User: Which surface of this Pseudomonas PAAR domain-containing protein does the nanobody cover?

Target: MEQAAPRLYTNEVSPEFLQTLDKSHFTEQRLADFHEDALAIVNQRQAYIKAHPPVAIYRVAAEGSQTRNGGVIQQATTAREFKLDNGQQVRAAQKGDYAVYADGSKAQIVTGAGEGNSHVALVGSRLSNGDEIINTPQGGCVFIAREGVLLAEDFLPAIERVEKHQ

Starting nanobody: QVQLVESGGGLVQPGGSLRLSCAASGFFFSNYDMIWVRQAPGKGPEWIAYIPPGLTKIRDDSTKGRFTISRDNAKNTLYLQMTSLKPEDTALYYCARLNFRTIELDYRGPGTQVTVSS

Co-folded model of the target and the binder:
């Protein structure tokens, strides 16, 4: 019996999807039940998300992520695991982990979410050979880019290309 | 595994200052809303300070009075700077991860005791 291929996710999402990311719904009744101190914090969060709506997401790459040129992240080295809908457990990938190609060659992940995020690899992370991670088997763990909130300089930094023409 | 471990509590005189730390591990710390909570003996938990995900630097919000929350995402650490401490601030202080969809604290640390007394 063949095992079903895992579902793969990208960073491409609709504007409608982006609008749902902050949907933590509070009915008037629920709001009335909060203690004064908790209500103050809920209001601070609501002000933050109103001021800074989502503009993009970046999904965490994991074992099973594919690259544009046919690489696959086969073994990752973080301690962070995801349980997929099919019951499989996979590890989040990070800078320094490898994509492996059909010919047995490897390339290292060289960009990710930056030092402040333990250099976790993302859909969009670049590889040492110029390739790029294009998807991930886990959909739920994302970073949200927000209007008016700067990402760190080392969050998916621009890579200066090294010309490899021979 | 998710772990949150607080430190920096202790005995302090009224008017004093303390800086609490919360070391986080087992999750992508900068991706989460974080909160400080305190609980005095015989009382319910009190939510005292909040910091949203994605920020790498503290903001001193002078309108909040005596307590300032901050985070250092490179060190996976949350902070609470407390000043002008009063006896009524005596409590167990703990950090927690806020599930923003349910507004529930899905993980918390064991806490650090702050005692304000002469």
């Amino acid at each position: 019996m063949e095992q079903a291929a895992p579902r793969l996710y990208t960073n491409e999402v609709s504007p409608e999807f982006l609008q749902t990311l902050d949907k933590s719904h509070f009915t008037e009744q629920r709001l009335a039940d909060f203690h004064e101190d908790a209500l103050a914090i809920v209001n601070q969060r609501q002000a933050y998300i109103k001021a800074h709506p989502p503009v993009a997401i970046y999904r965490v790459a994991a074992e099973g992520s594919q690259t544009r040129n046919g690489g696959v992240i086969q073994q990752a080295t973080t301690a962070r695991e995801f349980k997929l809908d099919n019951g499989q457990q996979v590890r989040a990938a990070q800078k320094g982990d490898y994509a492996v190609y059909a010919d047995g060659s490897k390339a290292q992940i060289v960009t990710g979410a930056g030092e402040g995020n333990s250099h976790v690899a993302l859909v969009g992370s670049r590889l040492s050979n110029g390739d790029e991670i294009i998807n991930t088997p886990q959909g739920g763990c994302v970073f949200i880019a927000r209007e008016g909130v700067l990402l760190a300089e080392d969050f998916l930094p621009a890579i200066e290309r090294v010309e490899k023409h021979q | 595994q998710v772990q949150l471990v607080e430190s920096g509590g202790g005995l302090v005189q009224p008017g004093g200052s303390l800086r609490l730390s919360c070391a986080a591990s087992g999750f992508f710390f900068s991706n989460y809303d974080m909160i400080w909570v305190r609980q005095a003996p015989g009382k319910g938990p009190e939510w005292i300070a909040y910091i949203p995900p994605g920020l790498t630097k503290i903001r001193d919000d002078s309108t909040k009075g005596r307590f300032t929350i901050s985070r250092d995402n490179a060190k996976n650490t949350l902070y609470l700077q407390m000043t002008s401490l009063k006896p009524e601030d005596t409590a167990l202080y703990y950090c927690a991860r806020l599930n923003f969809r349910t507004i529930e604290l899905d993980y918390r640390g064991p806490g650090t005791q702050v005692t304000v007394s002469s």

Model: It covers a helical face running from target D37 to Y48, a strand around target F143, and neighbouring loops, including one bearing target F26. All structures and binding changes here come from a computational model, and none is measured. Numbering is sequential along each chain, without an antibody scheme, and residues not marked as the target's are the nanobody's. Each mutant is compared with the working design, the best so far.

User: In CDR1, F27 has no stable partner and I35 grazes target I41. Could F27->Q with I35->M boost affinity?

Model: No, predicted binding falls. Q27 reaches target T78 and S118, and M35 rests against target I41, so the contacts don't explain the loss.

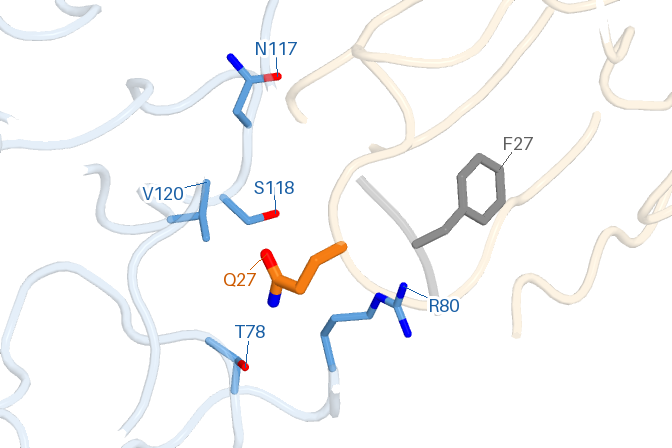
F27->Q near target T78 and S118, with the old side chain gray, the new one orange and target residues blue. These views use one predicted model apiece and draw its polar contacts as dashes; some don't hold up in repeat predictions, and the text doesn't count them.

User: P52 in CDR2 lies against target Y48. Which ranks higher, P52->L or the working design?

Model: The working design, by a wide predicted margin. The mutant cannot be placed reliably on the target. Proline's compact ring may shape the loop or fit where leucine cannot.

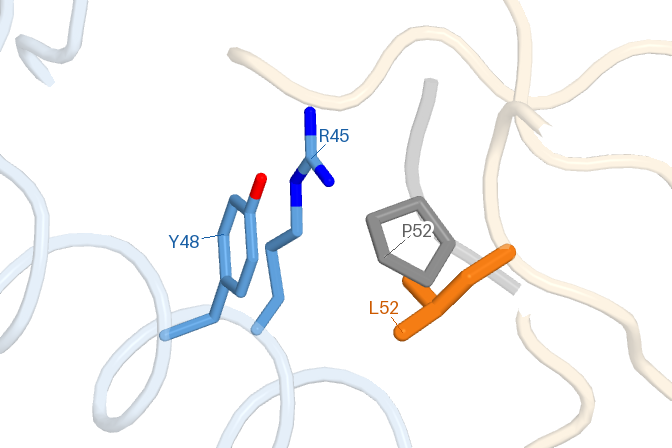
P52->L beside target R45 and Y48.

User: D33 in CDR1 forms a salt bridge with target R45, and Y50 in CDR2 covers target I41, Q44 and R45. Does D33->M with Y50->F hold the target more firmly?

Model: No, less firmly in the model, with no dependable binding geometry. Methionine lacks the charge that pairs with arginine, and phenylalanine lacks tyrosine's hydroxyl. Either loss could matter.

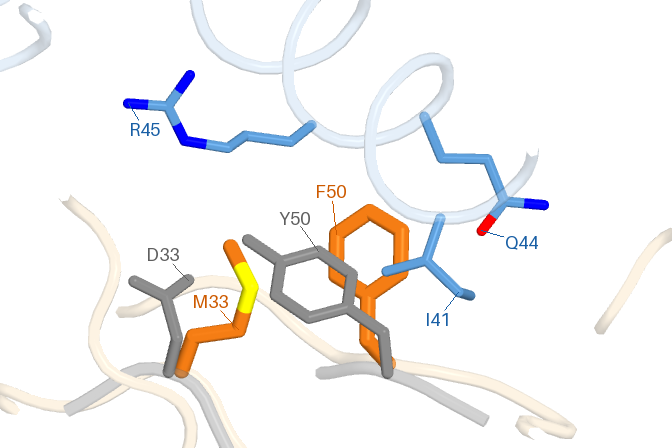
Y50->F and D33->M with target I41, Q44 and R45.

User: P53's backbone hydrogen-bonds to target Y48, while I103 in CDR3 nestles against target F26, F34 and V42. How do you rate P53->D with I103->F for affinity?

Model: Negative, as modelled. D53 has no lasting partner, and F103 meets target S24, H25 and F26. The nanobody shifts, and framework W47 loses its backbone hydrogen bond to target D37. A bulkier residue at 103 or a looser CDR2 might cause that movement.

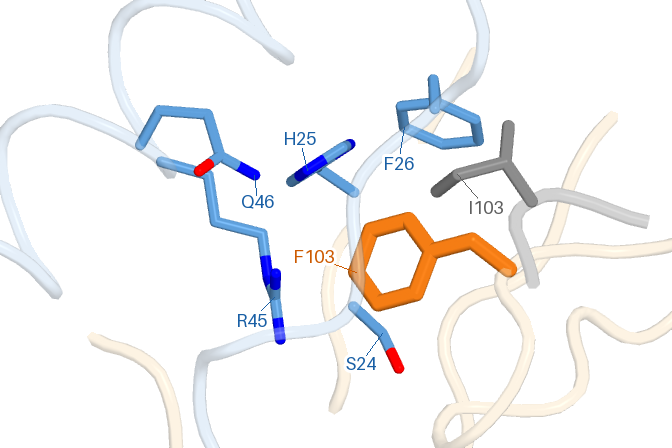
I103->F near target S24, H25 and F26, with the old binder overlaid on the new pose.

User: F28 in CDR1 touches target R80, V120, C141 and F143, I35 skims target I41, and F100 in CDR3 meets target D22 and R45. F28->M, I35->V and F100->S: keep or toss?

Model: Toss; predicted binding worsens sharply, and no convincing complex emerges. Removing both aromatic rings probably sacrifices buried surface, though no single edit can be blamed.

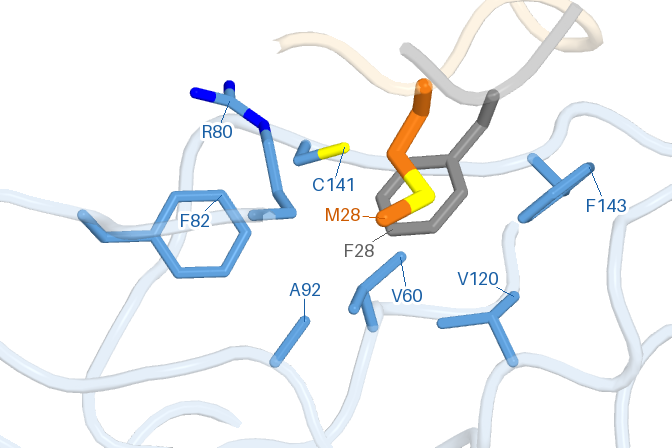
F28->M among target R80, V120, C141 and F143.

User: N31 in CDR1 touches target F143 and hydrogen-bonds to the backbone of target V142. F100 still meets target D22 and R45. Is N31->Q with F100->H harmful or helpful?

Model: Helpful, the model predicts, so this becomes the working design. Q31 stays on target F143 and bonds to the backbone of target I144, while H100 only brushes target L21 and K23. Glutamine's extra reach may suit the strand, but this mutant doesn't separate the edits.

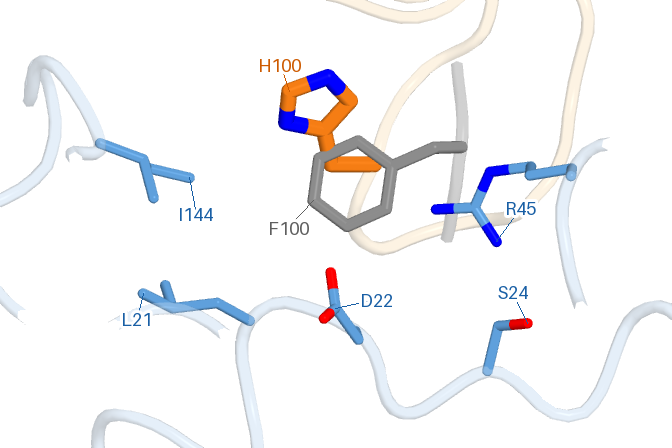
F100->H near target L21, D22 and R45.

User: F28 now also touches target V60, R101 has no regular partner, and I103 contacts target S24, F26 and R30. Could F28->L, R101->P and I103->F strengthen binding?

Model: No, a large drop is predicted. P101 gains a backbone hydrogen bond with target H25, and F103 adds target V42 and R45. However, L28 retains only target F143, and Q31 loses its bond to target I144. The lost CDR1 contacts plausibly outweigh the CDR3 gains.

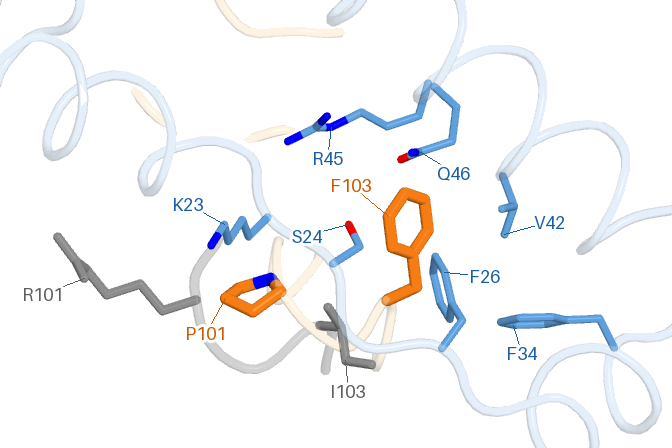
I103->F and R101->P with target S24, F26, V42 and R45.

User: H100 brushes target L21 and K23, I103 lies on target S24 and F26, and E104 forms a salt bridge with target R30. Rank H100->M, I103->L and E104->R together against the working design.

Model: The mutant is predicted to be stronger, and all three edits carry forward. M100 meets target V42 and R45, and its backbone bonds to target S24. L103 settles against target F26, F34 and V42. Better hydrophobic packing may compensate for placing R104 near the similarly positive target R30.

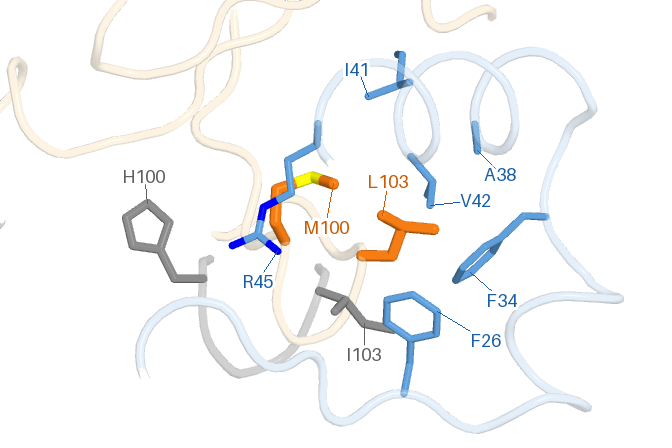
I103->L and H100->M near target F26, F34, V42 and R45, with the old binder overlaid on the new pose.

User: T102 only skirts target F26, R30 and F34. Does T102->V leave the target more firmly bound?

Model: No, about as firmly in the prediction, so T102 stays. Valine just grazes target F26. With so little contact, swapping a hydroxyl for a methyl probably matters little.

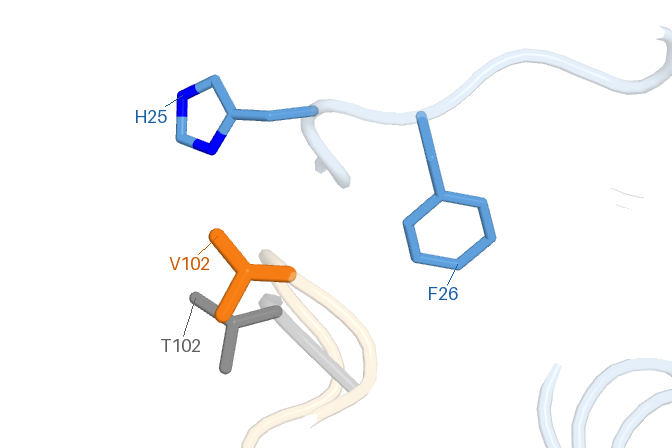
T102->V beside target H25 and F26.

User: M100 contacts target S24, V42 and R45. Rate M100->H as positive, negative or null.

Model: Positive for predicted affinity, and H100 joins the working design. It keeps the backbone bond to target S24, lies against target D22 and R45, and hydrogen-bonds to the backbone of target L21. A polar ring seems to suit this polar spot better than methionine. That suggests the earlier triple mutant owed its gain to the edits at 103 or 104.

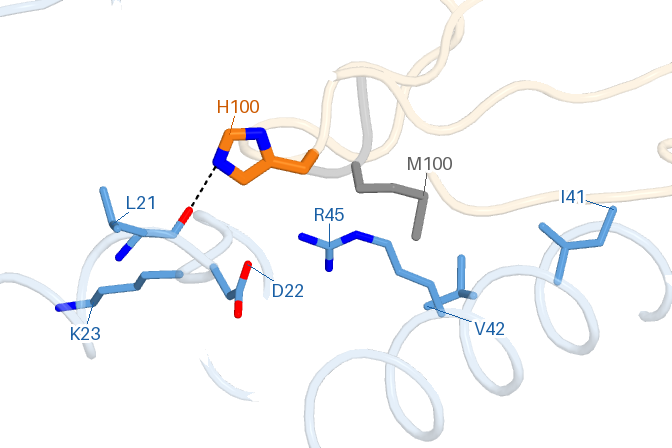
M100->H among target L21, D22 and R45.

User: P52 rests on target Y48, which P53 now hardly reaches. Keep or toss P52->V with P53->A?

Model: Toss; computed binding is much worse. V52 touches target R45 and Y48, A53 holds nothing steadily, and I35 leaves target I41. Framework E46 also faces the like charge of target D37. As with leucine at 52, a hydrophobic replacement may be no substitute for proline's rigidity.

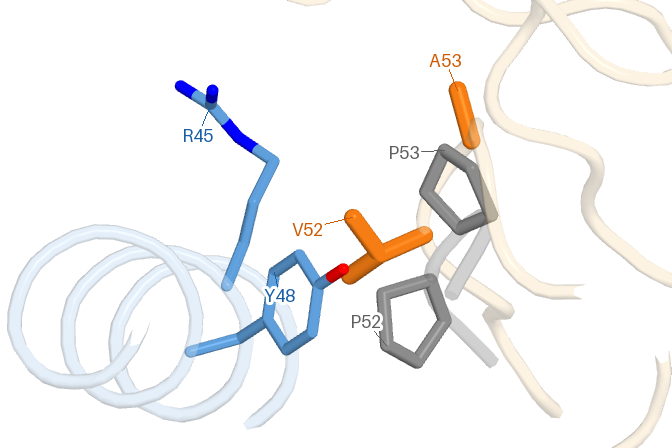
P52->V and P53->A beside target R45 and Y48.

User: G26 in CDR1 grazes target R80, and the backbone of G54 in CDR2 bonds to target Y48. Does G26->Y with G54->L help or harm?

Model: Neither; predicted binding is roughly level, and both glycines stay. Y26 finds no stable partner, while L54 reaches target V149 and L151. That added packing may be offset by S30 losing its hydrogen bond to target N117.

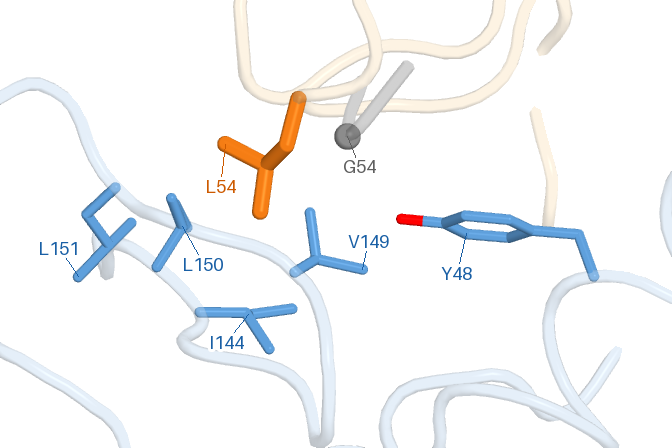
G54->L near target Y48, V149 and L151.

User: Y50 covers target I41, Q44 and R45, L55 touches target Y48, and T102 skims target F26. Could Y50->Q, L55->I and T102->M raise affinity?

Model: No, expected affinity falls steeply, and the mutant's placement is uncertain. Losing tyrosine's broad ring against the helix is a plausible cause, though the other edits may contribute.

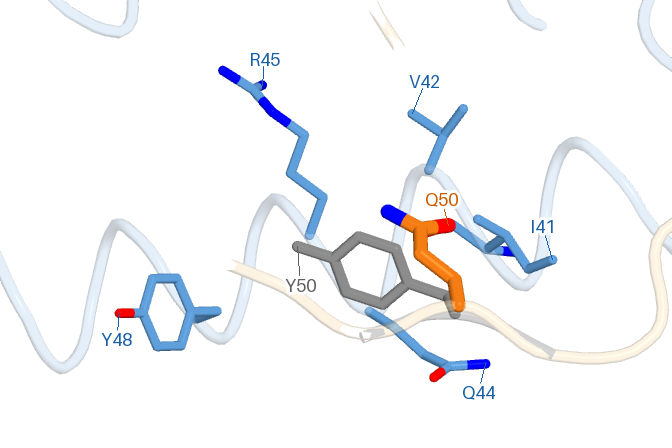
Y50->Q near target I41, Q44 and R45, with the mutant overlaid on the earlier design's pose.

User: Q31 engages target F143 and I144, D33 pairs with target R45, and T102 skims target F26. How does Q31->W with D33->Q and T102->M rank?

Model: Far below the working design in predicted binding, without a trustworthy bound arrangement. Tryptophan may crowd the strand, and neutral Q33, like methionine earlier, cannot form the salt bridge. Their separate costs are unknown.

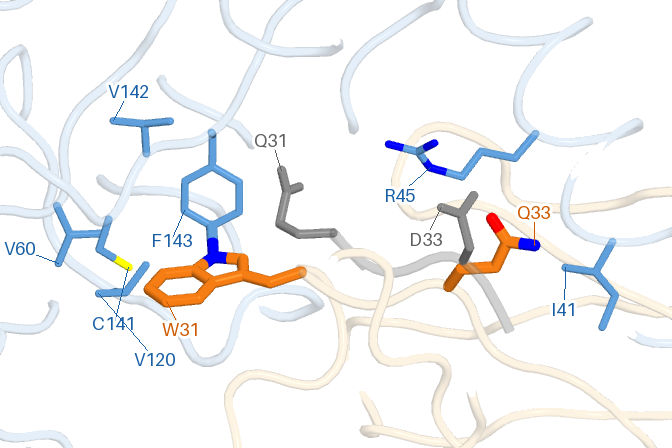
Q31->W and D33->Q with target R45, V142 and F143.

User: L103 sits against target S24, F26, F34 and V42. Does L103->H give a firmer hold?

Model: No, the modelled hold is much weaker. Histidine still touches target F26, F34 and V42, but burying its polar nitrogens among these oily side chains is probably costly. H100 also loses its bond to target L21.

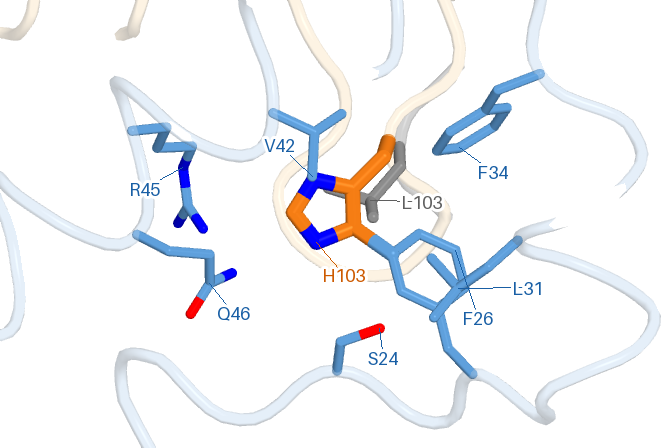
L103->H among target F26, F34 and V42.

User: In CDR3, L98 scarcely reaches target R45, and R104 now has no consistent partner. What is your rating for L98->M with R104->K?

Model: Negative, by prediction. M98 leans on target R45, while K104 stays unengaged. Elsewhere, L55 leaves target Y48, and N76 and H100 lose their bonds to target G116 and L21, respectively. The cost may therefore be indirect.

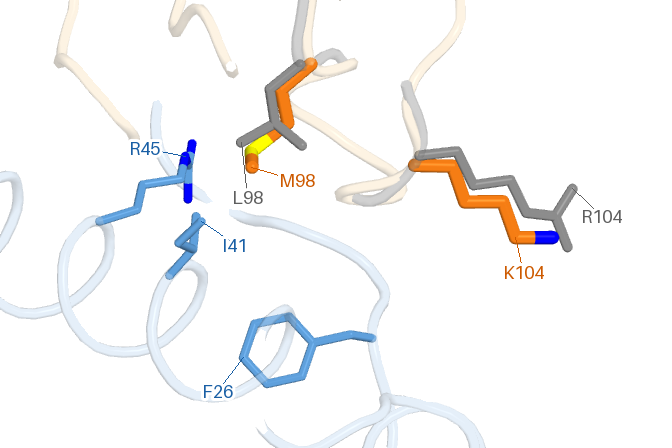
R104->K and L98->M with target F26, I41 and R45.

User: F27 brushes target R80, S30 hydrogen-bonds to target N117, and L55 rests on target Y48. F27->E, S30->K and L55->W: keep or toss?

Model: Toss; predicted binding is far poorer, and the model settles on no reliable complex. Lysine may disrupt serine's short hydrogen bond, or tryptophan may crowd the helix, but there are no dependable contacts to confirm either.

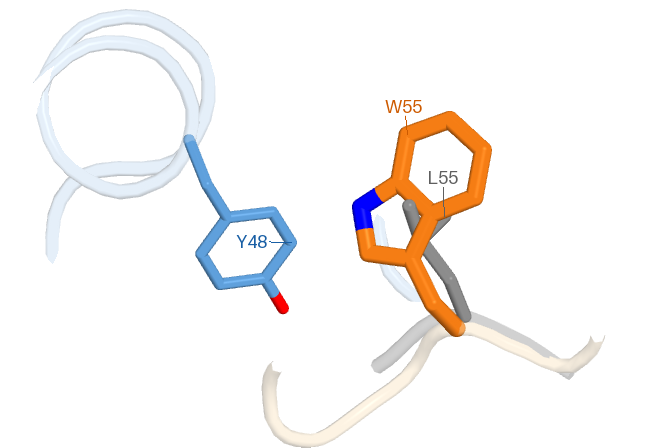
L55->W beside target Y48, with the mutant overlaid on the earlier design's pose.

User: Which design ranks best overall, and what does this target want from a binder?

Model: The best carries N31->Q, F100->H, I103->L and E104->R. It is predicted to bind far better than the start, with a confidently modelled interface.

Final nanobody: QVQLVESGGGLVQPGGSLRLSCAASGFFFSQYDMIWVRQAPGKGPEWIAYIPPGLTKIRDDSTKGRFTISRDNAKNTLYLQMTSLKPEDTALYYCARLNHRTLRLDYRGPGTQVTVSS

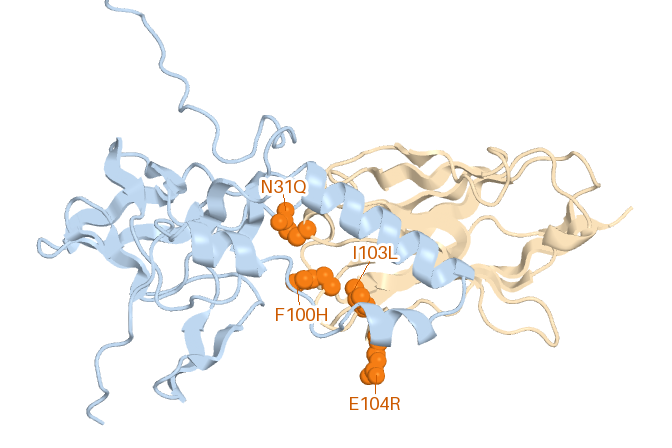
The whole final complex, with the target pale blue, the nanobody pale orange and side chains that differ from the start as orange spheres.

The predictions favor leucine at 103 against the hydrophobic patch of target F26, F34 and V42, a hydrogen-bonding histidine at 100 beside target L21 and D22, and proline at 52 against target Y48. Single edits support each choice. Histidine shows how much the surroundings matter, raising predicted binding at 100 and sharply lowering it at 103.

Combined edits suggest, less certainly, an aromatic ring at 28 and glutamine at 31 around target F143, an acid at 33 for target R45, and tyrosine at 50 along the helix. Framework W47 also covers target D37, A38 and I41, though no mutant tests it.

The model tolerates valine at 102 and the paired larger residues at 26 and 54, without benefit. It disfavors replacing P52 or putting a polar ring at 103, and mutants that remove the charge at 33, strip the ring from 28 or 50, or place phenylalanine at 103 all rank lower. New contacts seem worthwhile only when their chemistry suits the target and the surrounding interface holds together.